Designing a nanobody against a Nannocystis CAP domain

A surface that mixes aromatic rings, acidic side chains and exposed backbone poses a chemical problem: a binder must cover the hydrophobic parts without leaving the polar groups stripped of water and unpaired. The target here, a CAP domain-containing protein from Nannocystis, presented such a surface to a 114-residue nanobody. All structures and binding outcomes were computed rather than measured, each verdict resting on a predicted interface.

Target sequence: MTSRGRRITCLFAPVCTAMFLGTACSDDGGAATDDATAAVTASPTSDPTTDPTGDTTDDTTGGSAEDPAWMTPYCYTVADKKWLAAWIEHEQQVLERINAARADGADCGSMGSFGPAPALSMEVRLHCAARKHSQDMAERGFFDHVNPDGQDPFDRIEEAGYTGWAALGENIAAGSDDPGMTVQGWLGSDGHCANLMNPQYTHTGVGFYEGTGDLTYYWTQTFGALLP

Starting nanobody: DVQLQESGGGLVQAGGSLRLSCAASGSIDSFYAMGWWRQAPGKEREFVARIDKGGKTLLADSVKGRFTISIDSAENTLALQMNRLKPEDTAVYYCFAAEWTMYWGQGTQVTVSS

Structure prediction before any mutation:
Amino acid sequence: MTSRGRRITCLFAPVCTAMFLGTACSDDGGAATDDATAAVTASPTSDPTTDPTGDTTDDTTGGSAEDPAWMTPYCYTVADKKWLAAWIEHEQQVLERINAARADGADCGSMGSFGPAPALSMEVRLHCAARKHSQDMAERGFFDHVNPDGQDPFDRIEEAGYTGWAALGENIAAGSDDPGMTVQGWLGSDGHCANLMNPQYTHTGVGFYEGTGDLTYYWTQTFGALLP
Amino acid sequence: DVQLQESGGGLVQAGGSLRLSCAASGSIDSFYAMGWWRQAPGKEREFVARIDKGGKTLLADSVKGRFTISIDSAENTLALQMNRLKPEDTAVYYCFAAEWTMYWGQGTQVTVSS
Repeated sequence: MTSRGRRITCLFAPVCTAMFLGTACSDDGGAATDDATAAVTASPTSDPTTDPTGDTTDDTTGGSAEDPAWMTPYCYTVADKKWLAAWIEHEQQVLERINAARADGADCGSMGSFGPAPALSMEVRLHCAARKHSQDMAERGFFDHVNPDGQDPFDRIEEAGYTGWAALGENIAAGSDDPGMTVQGWLGSDGHCANLMNPQYTHTGVGFYEGTGDLTYYWTQTFGALLP
Repeated sequence: DVQLQESGGGLVQAGGSLRLSCAASGSIDSFYAMGWWRQAPGKEREFVARIDKGGKTLLADSVKGRFTISIDSAENTLALQMNRLKPEDTAVYYCFAAEWTMYWGQGTQVTVSS
């Protein structure tokens, strides 16, 4: 053991840690959060690649590949046609889990208690921004809300065409491909929990990307509400 | 974490004015946006106004032309000037500051009597 902060997580442990030197073993603080804490669990329960290619039909279930918002230079590279079917399913599972948590309400600690909130709808432009950021974090090797070009989440969401908004937010995570662990990690962090539970949001987007490098799996969830 | 404190609420006659202020514990320049929501009795919280880092503003249609939002970076405060107040403006007004998540103040009561 050359490092205490690194472990490769086991398949059967409740939590795994990755070692920098490629040993596998378990358990640690779940997916990395916005604080760039690389507490990662690699779970072998990730689905084998499912094959239905990019065939989501409407924006309530993952956005439409035919929506004009996907056909912009910014978004077309992350449309459903360009995304692995297993990644789309991961994104849908996060949406389902978050909407279940919103239906129950949650205590977000220092950010307050939240009662039940309406379900969020997947929105194409938020979905695009989330996928773009997850891909960017993986490809350029960073974990931050602000990218190396100096763009914050609001800049990216507006570049995707989501303008005239009343509220925006973003959660990020890395290191686990498990939708359940990712959502639990966000719920267990007061600021991320408050994003999940905020009743002012009506729209969301989820971007899952599997890349290379130390963290491997990247998640971004965007939140928004438009003016009526 | 970030703490926001509203002030300037109170009772005012219809047609009158109030100025709300919001003080932040952290540098106001670090937020991506700040603004105001309000909640009337028995209603959902509704958007009032926001101001972005670059000074761009957005107001709800119900308050356009009557309300003005501004930031005073030197005082580290957000302000909402409310003119020509109507009874339907009666609500608890919440300041918010947005980074990757939204922070809320405790709220200040505004009551507009006829």

Numbering is sequential along each chain and follows no antibody scheme. In the starting model, the binder's CDR1 and CDR2 loops lay near target F154, W165 and the acidic D152 and E158. CDR3 reached target E170 and the helix carrying G191, H192 and N195, while the framework covered target A166, Q200 and L227. Each candidate was made by changing the best design so far.

1. Y32I+K56R+A98I altered all three binder loops. Y32 had rested on target D152, P153 and F154, K56 had only grazed target E158, and A98 had touched target F154. Predicted affinity was higher than for the starting design, and all three changes were carried forward. In a shifted pose, R56 formed a salt bridge with target E158, I98 met target W165 and L168, and I32 kept target D152 and F154. Binder D52 and K53 also reached target F154, and K53 paired with target D155. Better charge pairing and fuller hydrophobic packing probably both helped, although no change was isolated.

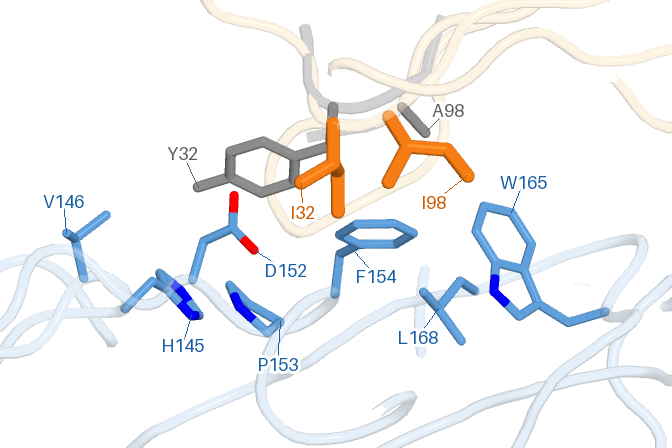
Y32I and A98I near target D152, F154, W165 and L168, with old side chains in gray, new ones in orange and target residues in blue. In every panel, a dashed line is a polar contact in that particular model; the text goes by what most predictions agree on, which may be fewer bonds.

2. T57I+T101L replaced two threonines. Binder T57 had no stable contact with the target, whereas T101 had hydrogen-bonded to target N195 and the backbone of G191. The variant showed reduced predicted binding relative to the best design so far and was set aside. The pose moved, I57 found no partner, and L101 lay against target G191. Losing two hydrogen bonds may have cost something, but an indirect effect of T57I was also possible.

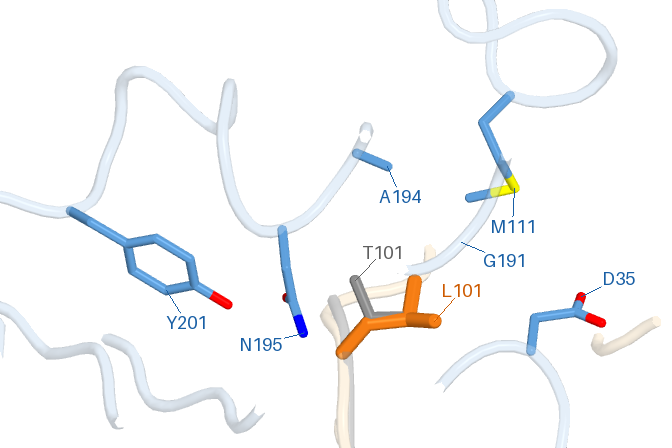
T101L beside target M111, G191, A194 and N195.

3. I28V+T101L combined the same replacement of the hydrogen-bonding threonine with a shortening of binder I28, a CDR1 residue without lasting target contact. With these changes, the binder was predicted to rank below the best design so far, and neither was kept. L101 again touched target G191 in place of the two hydrogen bonds, and V28 added no contact. Suspicion naturally fell on the shared change, but T101L had not been tested alone.

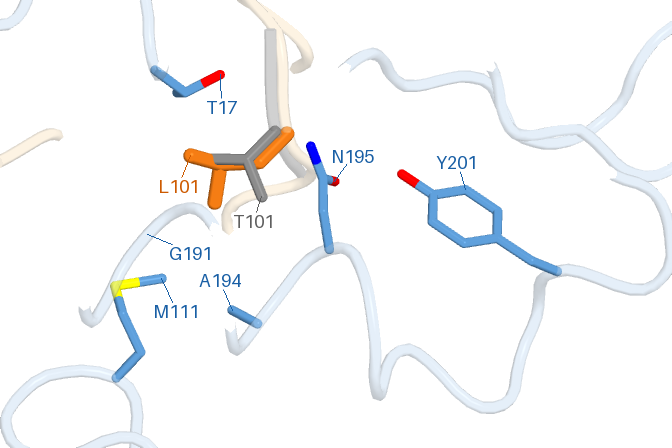
T101L with target G191, N195 and Y201 around it.

4. A33W+K53Y+W100Q changed three interface residues. Binder A33 had touched target W165, and K53 had formed salt bridges with target D152 and D155 while leaning on F154. Binder W100 had contacted target D34, H145, G191 and H192, its backbone hydrogen-bonding to E170 and N195. What these changes did to predicted binding was weaken it greatly, and they were dropped. The variant could not be placed reliably, so its contacts were unknown. Crowding at position 33, lost charge at 53 and lost aromatic surface at 100 were all plausible causes.

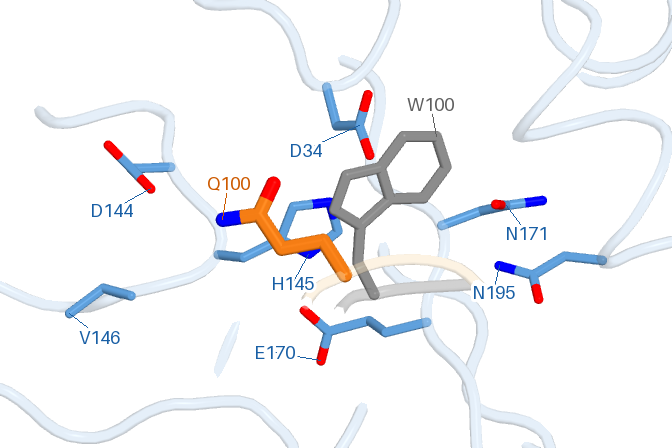
W100Q, with the variant laid onto the earlier design's pose, near target H145, E170 and N195.

5. G54L+T101L put leucines at binder G54, which had no regular target contact, and at T101, the hydrogen-bond partner of target G191 and N195. When this pair was modeled, the complex was stabilized relative to the best design so far, and both changes were retained. L54 covered target F154 and L101 touched target G191. Binder D52 replaced I98 against target W165, and binder Y103 left target M111. Since T101L had accompanied two losses, the new leucine against the aromatic ring was the likelier source of the gain. The threonine's hydrogen bonds were evidently dispensable in this setting.

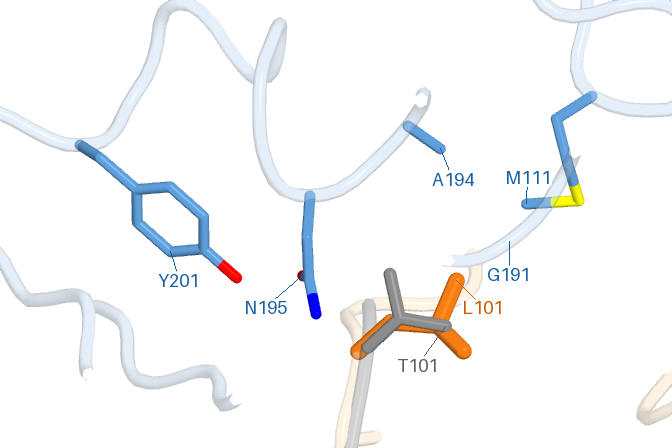
T101L among target M111, G191, N195 and Y201.

6. F31L+E99T changed two binder residues, in CDR1 and CDR3, that had no persistent contact with the target. As a variant of the best design so far, it was predicted to be a stronger binder, and both changes were carried forward. The pose shifted, but neither new residue engaged the target, so the contacts did not explain the gain. Altered loop shape or less negative charge facing an acidic site might have contributed.

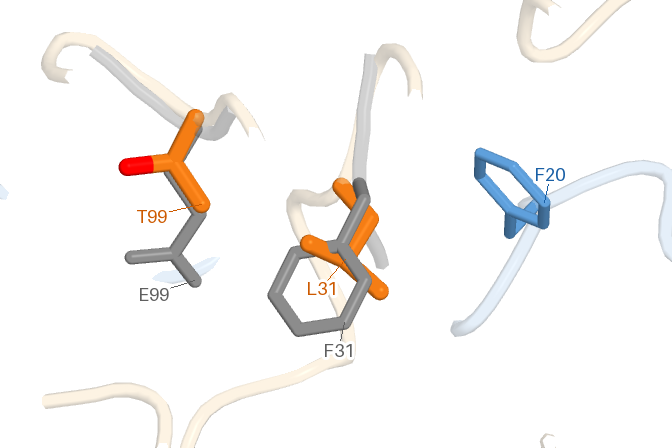
F31L and E99T, with the old binder laid onto the new pose and target F20 drawn.

7. L54F+L59V+I98N replaced three aliphatic residues. Binder L54 had covered target F154, L59 had brushed target L227, and I98 by now sat on target A167 and L168. Computed affinity was lower than for the best design so far, which stayed in place. F54 and V59 kept their predecessors' contacts, while N98 hydrogen-bonded to the backbone of target L168. As the pose moved, binder W100 lost its packing against target G191 and H192. One new hydrogen bond apparently did not repay the packing lost along CDR3.

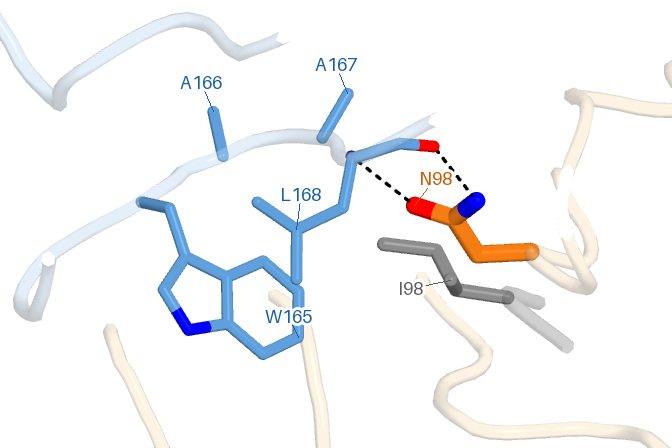
I98N beside target W165, A166, A167 and L168.

8. D29N+A33V neutralized binder D29, which had no settled target contact, and enlarged A33, which had touched target W165. The variant showed sharply reduced predicted binding and was discarded. N29 remained unengaged, while V33 reached both target F154 and W165. The shifted pose gained some contacts, but binder D52 came off target W165 and binder K53 came off target F154. The branched valine may have wedged into a space suited to alanine, disturbing its neighbors.

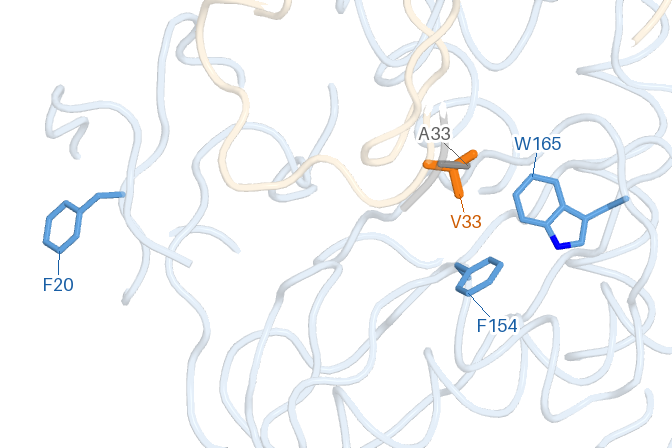
A33V next to target F154 and W165.

9. K53R+R56K exchanged two positive side chains. Binder K53 had paired with target D152 and D155 and lain against F154, while binder R56 had paired with target E158. With this exchange, the binder ranked below the best design so far in predicted binding, and it was not adopted. In the altered pose, R53 kept both salt bridges but lost the ring contact, and K56 held nothing consistently. Net charge was unchanged, which suggested that reach and shape mattered too; lysine at 56 had also lacked the salt bridge in the starting design.

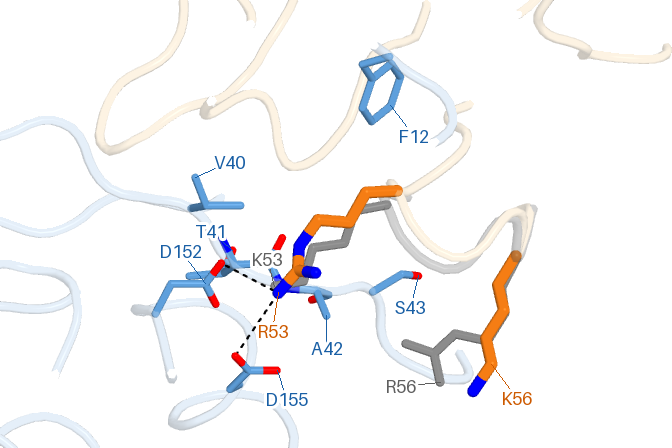
K53R and R56K, with the old binder laid onto the new pose, near target D152 and D155.

10. L59Y+F96W enlarged two peripheral residues: binder L59 had only skimmed target L227, and binder F96 had done the same at target A166. The predicted effect was to weaken binding greatly, and the pair was rejected. Y59 still made only glancing contact with target L227, as did W96 with target W165 and A166. These contacts hardly explained so large a loss, though the changed pose hinted that the added bulk was poorly accommodated.

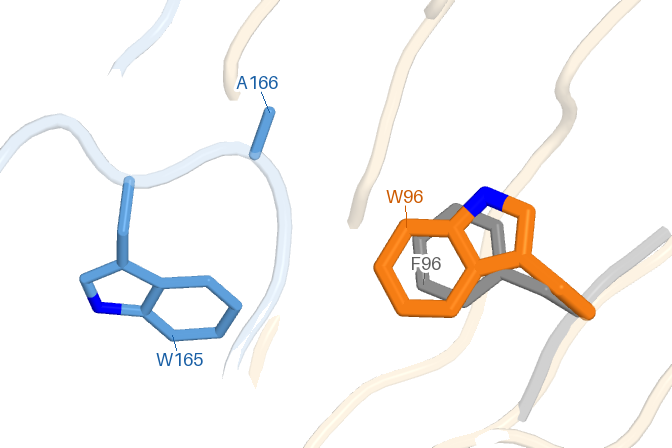
F96W beside target W165 and A166.

11. R50G+G55T removed one CDR2 side chain and added another. Binder R50 had lain against target W165 and hydrogen-bonded to its backbone, while G55 had no stable contact. When these changes were modeled, the complex was strongly destabilized, so they went no further. The pose shifted, and neither new residue held the target. Losing both arginine interactions was a likely cause, although moving a glycine could also have reshaped the loop.

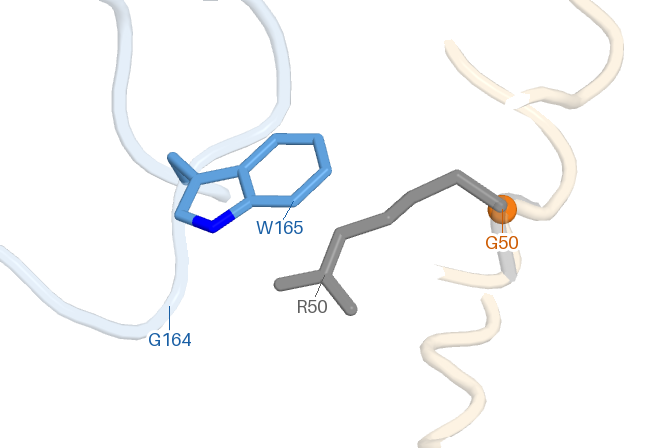
R50G near target G164 and W165.

12. I51V+L54I made two conservative changes, at binder I51, which had no sustained target contact, and at L54, which had covered target F154. This variant was predicted to be about as effective a binder as the best design so far and did not replace it. Despite some movement of the pose, I54 still met target F154, and V51 remained uninvolved. Either branched aliphatic side chain seemed able to cover the ring.

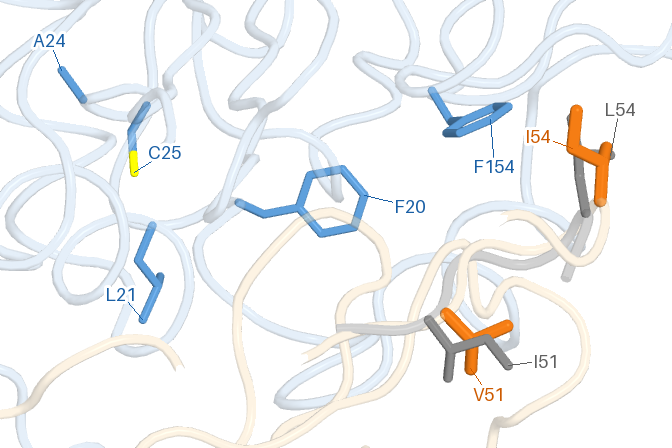
L54I and I51V with target F20, L21 and F154.

13. L58H+L101M replaced two leucines. Binder L58 had rested on target G164 and L227, and L101, in the current pose, on target M111. Predicted affinity was far lower than for the best design so far, and both leucines stayed. In the shifted complex, H58 kept only target L227, while M101 lay on target G191 and N195 instead of M111. A polar ring at a hydrophobic contact and a redirected CDR3 side chain could each have contributed.

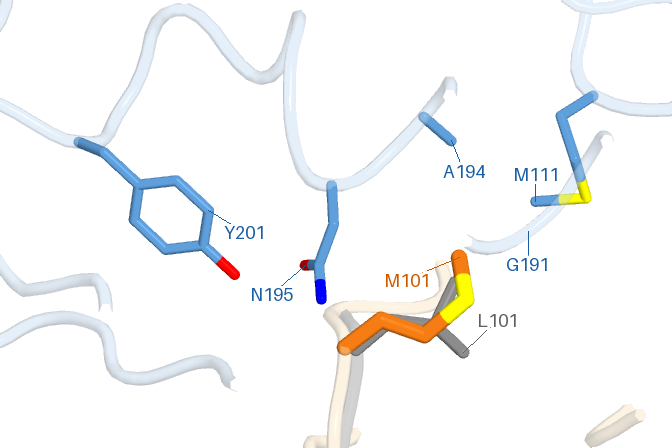
L101M among target M111, G191 and N195.

14. K53Y+L54M changed adjacent binder residues that had both touched target F154, with K53 also bridging target D152 and D155. The variant showed greatly reduced binding in the prediction and was dropped. Y53 kept the ring contact and hydrogen-bonded to target D155, but M54 had no lasting partner, and the pose moved. A neutral hydrogen bond was probably a poor substitute for two salt bridges, with the lost leucine contact perhaps adding to the cost.

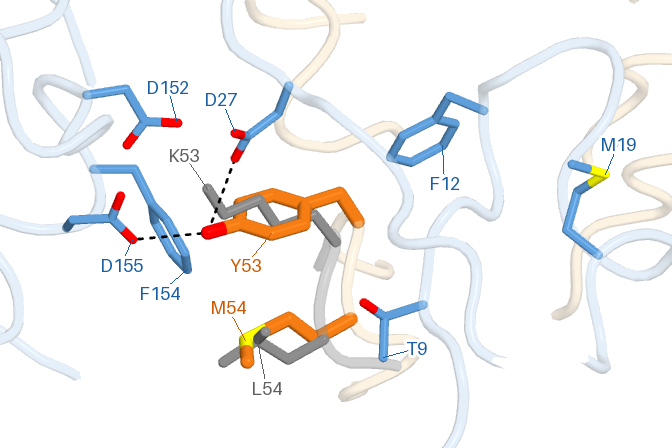
K53Y and L54M near target D152, F154 and D155.

15. K53H+W100Y replaced the binder lysine paired with target D152 and D155 and the tryptophan lying on target H145, G191 and H192. With these changes, the binder was expected to rank far below the best design so far, which was retained. The pose shifted, and H53 contacted target R7, F12 and F154 without forming salt bridges. Y100 preserved the backbone hydrogen bonds but packed only against target H145. Histidine's largely neutral state and tyrosine's smaller ring offered two likely explanations.

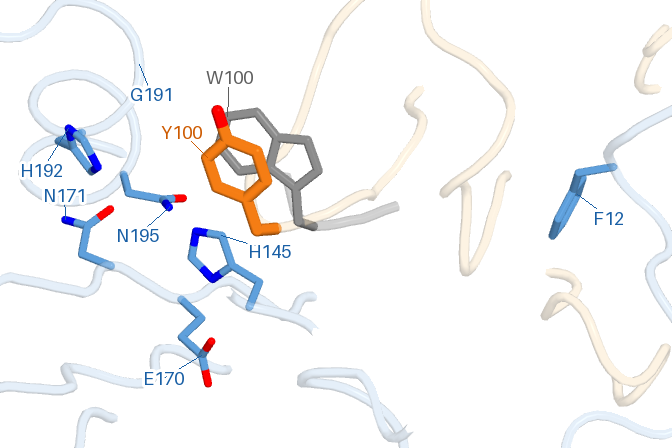
W100Y beside target H145, E170, G191, H192 and N195.

16. R50Y+L101V changed binder R50, which had both packed against and hydrogen-bonded to target W165, and L101, which had touched target M111. What the pair did to computed binding was weaken it severely, and it was set aside. Y50 nevertheless kept both kinds of contact, and V101 touched target M111 and N195, so local contacts did not explain the loss. The cause may have lain in the shifted pose, where binder D52 left target W165 and binder I98 left target A167.

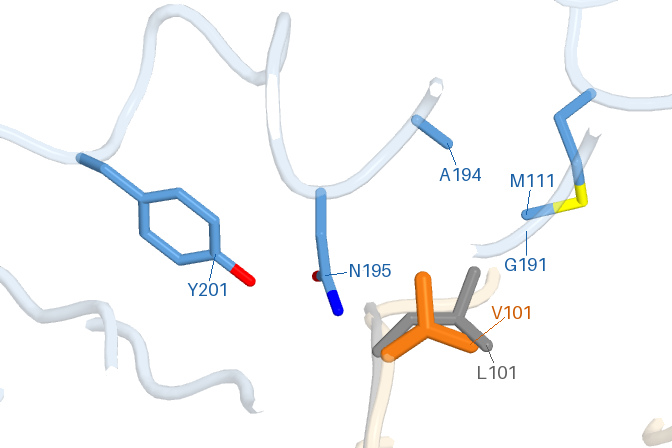
L101V with target M111, G191 and N195.

17. K53F+L54M again altered the two binder residues on target F154, including the lysine paired with target D152 and D155. As a variant of the best design so far, it was predicted to be a much weaker binder and was not kept. Neither F53 nor M54 held a stable contact, and binder R56 reached target F154 in the rearranged complex. The result fitted a need for positive charge at position 53, although that position was never changed alone.

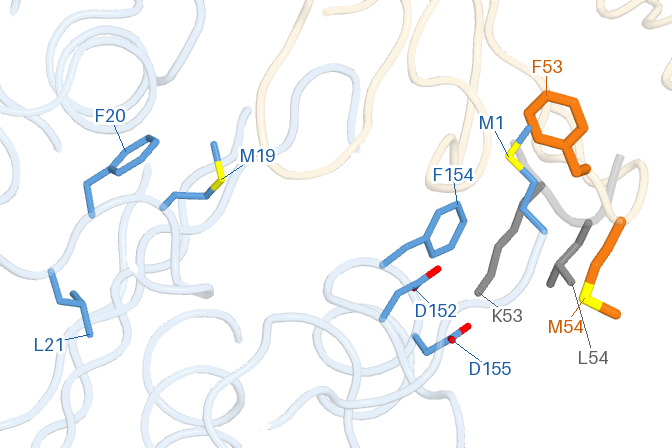
K53F and L54M with target D152, F154 and D155.

The best design overall was candidate 6, carrying F31L+Y32I+G54L+K56R+A98I+E99T+T101L. Its predicted binding was far better than that of the starting nanobody, and its interface was modeled with confidence.

Final nanobody: DVQLQESGGGLVQAGGSLRLSCAASGSIDSLIAMGWWRQAPGKEREFVARIDKLGRTLLADSVKGRFTISIDSAENTLALQMNRLKPEDTAVYYCFAITWLMYWGQGTQVTVSS

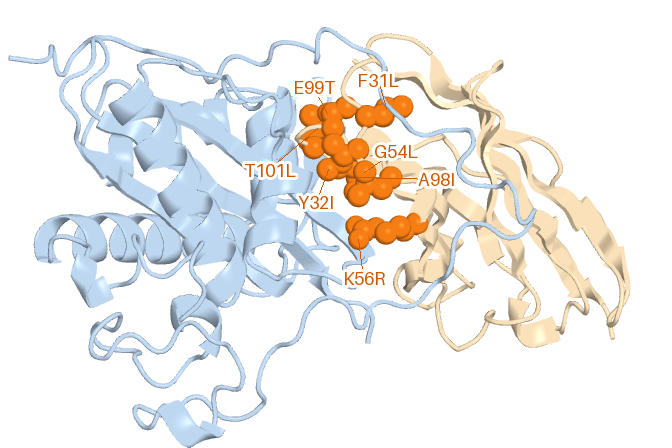
The whole final complex, with the target in pale blue, the binder in pale orange and side chains that differ from the start as orange spheres.

The predictions favored a binder that surrounded target F154 with aliphatic surface and met the neighboring acids with positive charge. Binder I32 and a leucine or isoleucine at 54 covered the ring. Lysine at 53 touched it while pairing with target D152 and D155, and arginine at 56 reached target E158. At target W165, the favored binder partners were a small alanine at 33 and an arginine at 50.

In CDR3, the predictions favored isoleucine at 98 against target A167 and L168, and tryptophan at 100 across target H145, G191 and H192, with its backbone bonded to target E170 and N195. Leucine at 101 was accommodated beside target M111, without evidence that it helped alone. Binder L58 and M102 and the framework aromatics W37, F47 and W104 completed the packing.

Because changes came in groups, the cautions remained inferences. The predictions argued against removing the charge at binder position 53, swapping the lysine and arginine at 53 and 56, replacing R50 or W100, putting polar residues at 58 or 98, and adding bulk at 33, 59 or 96.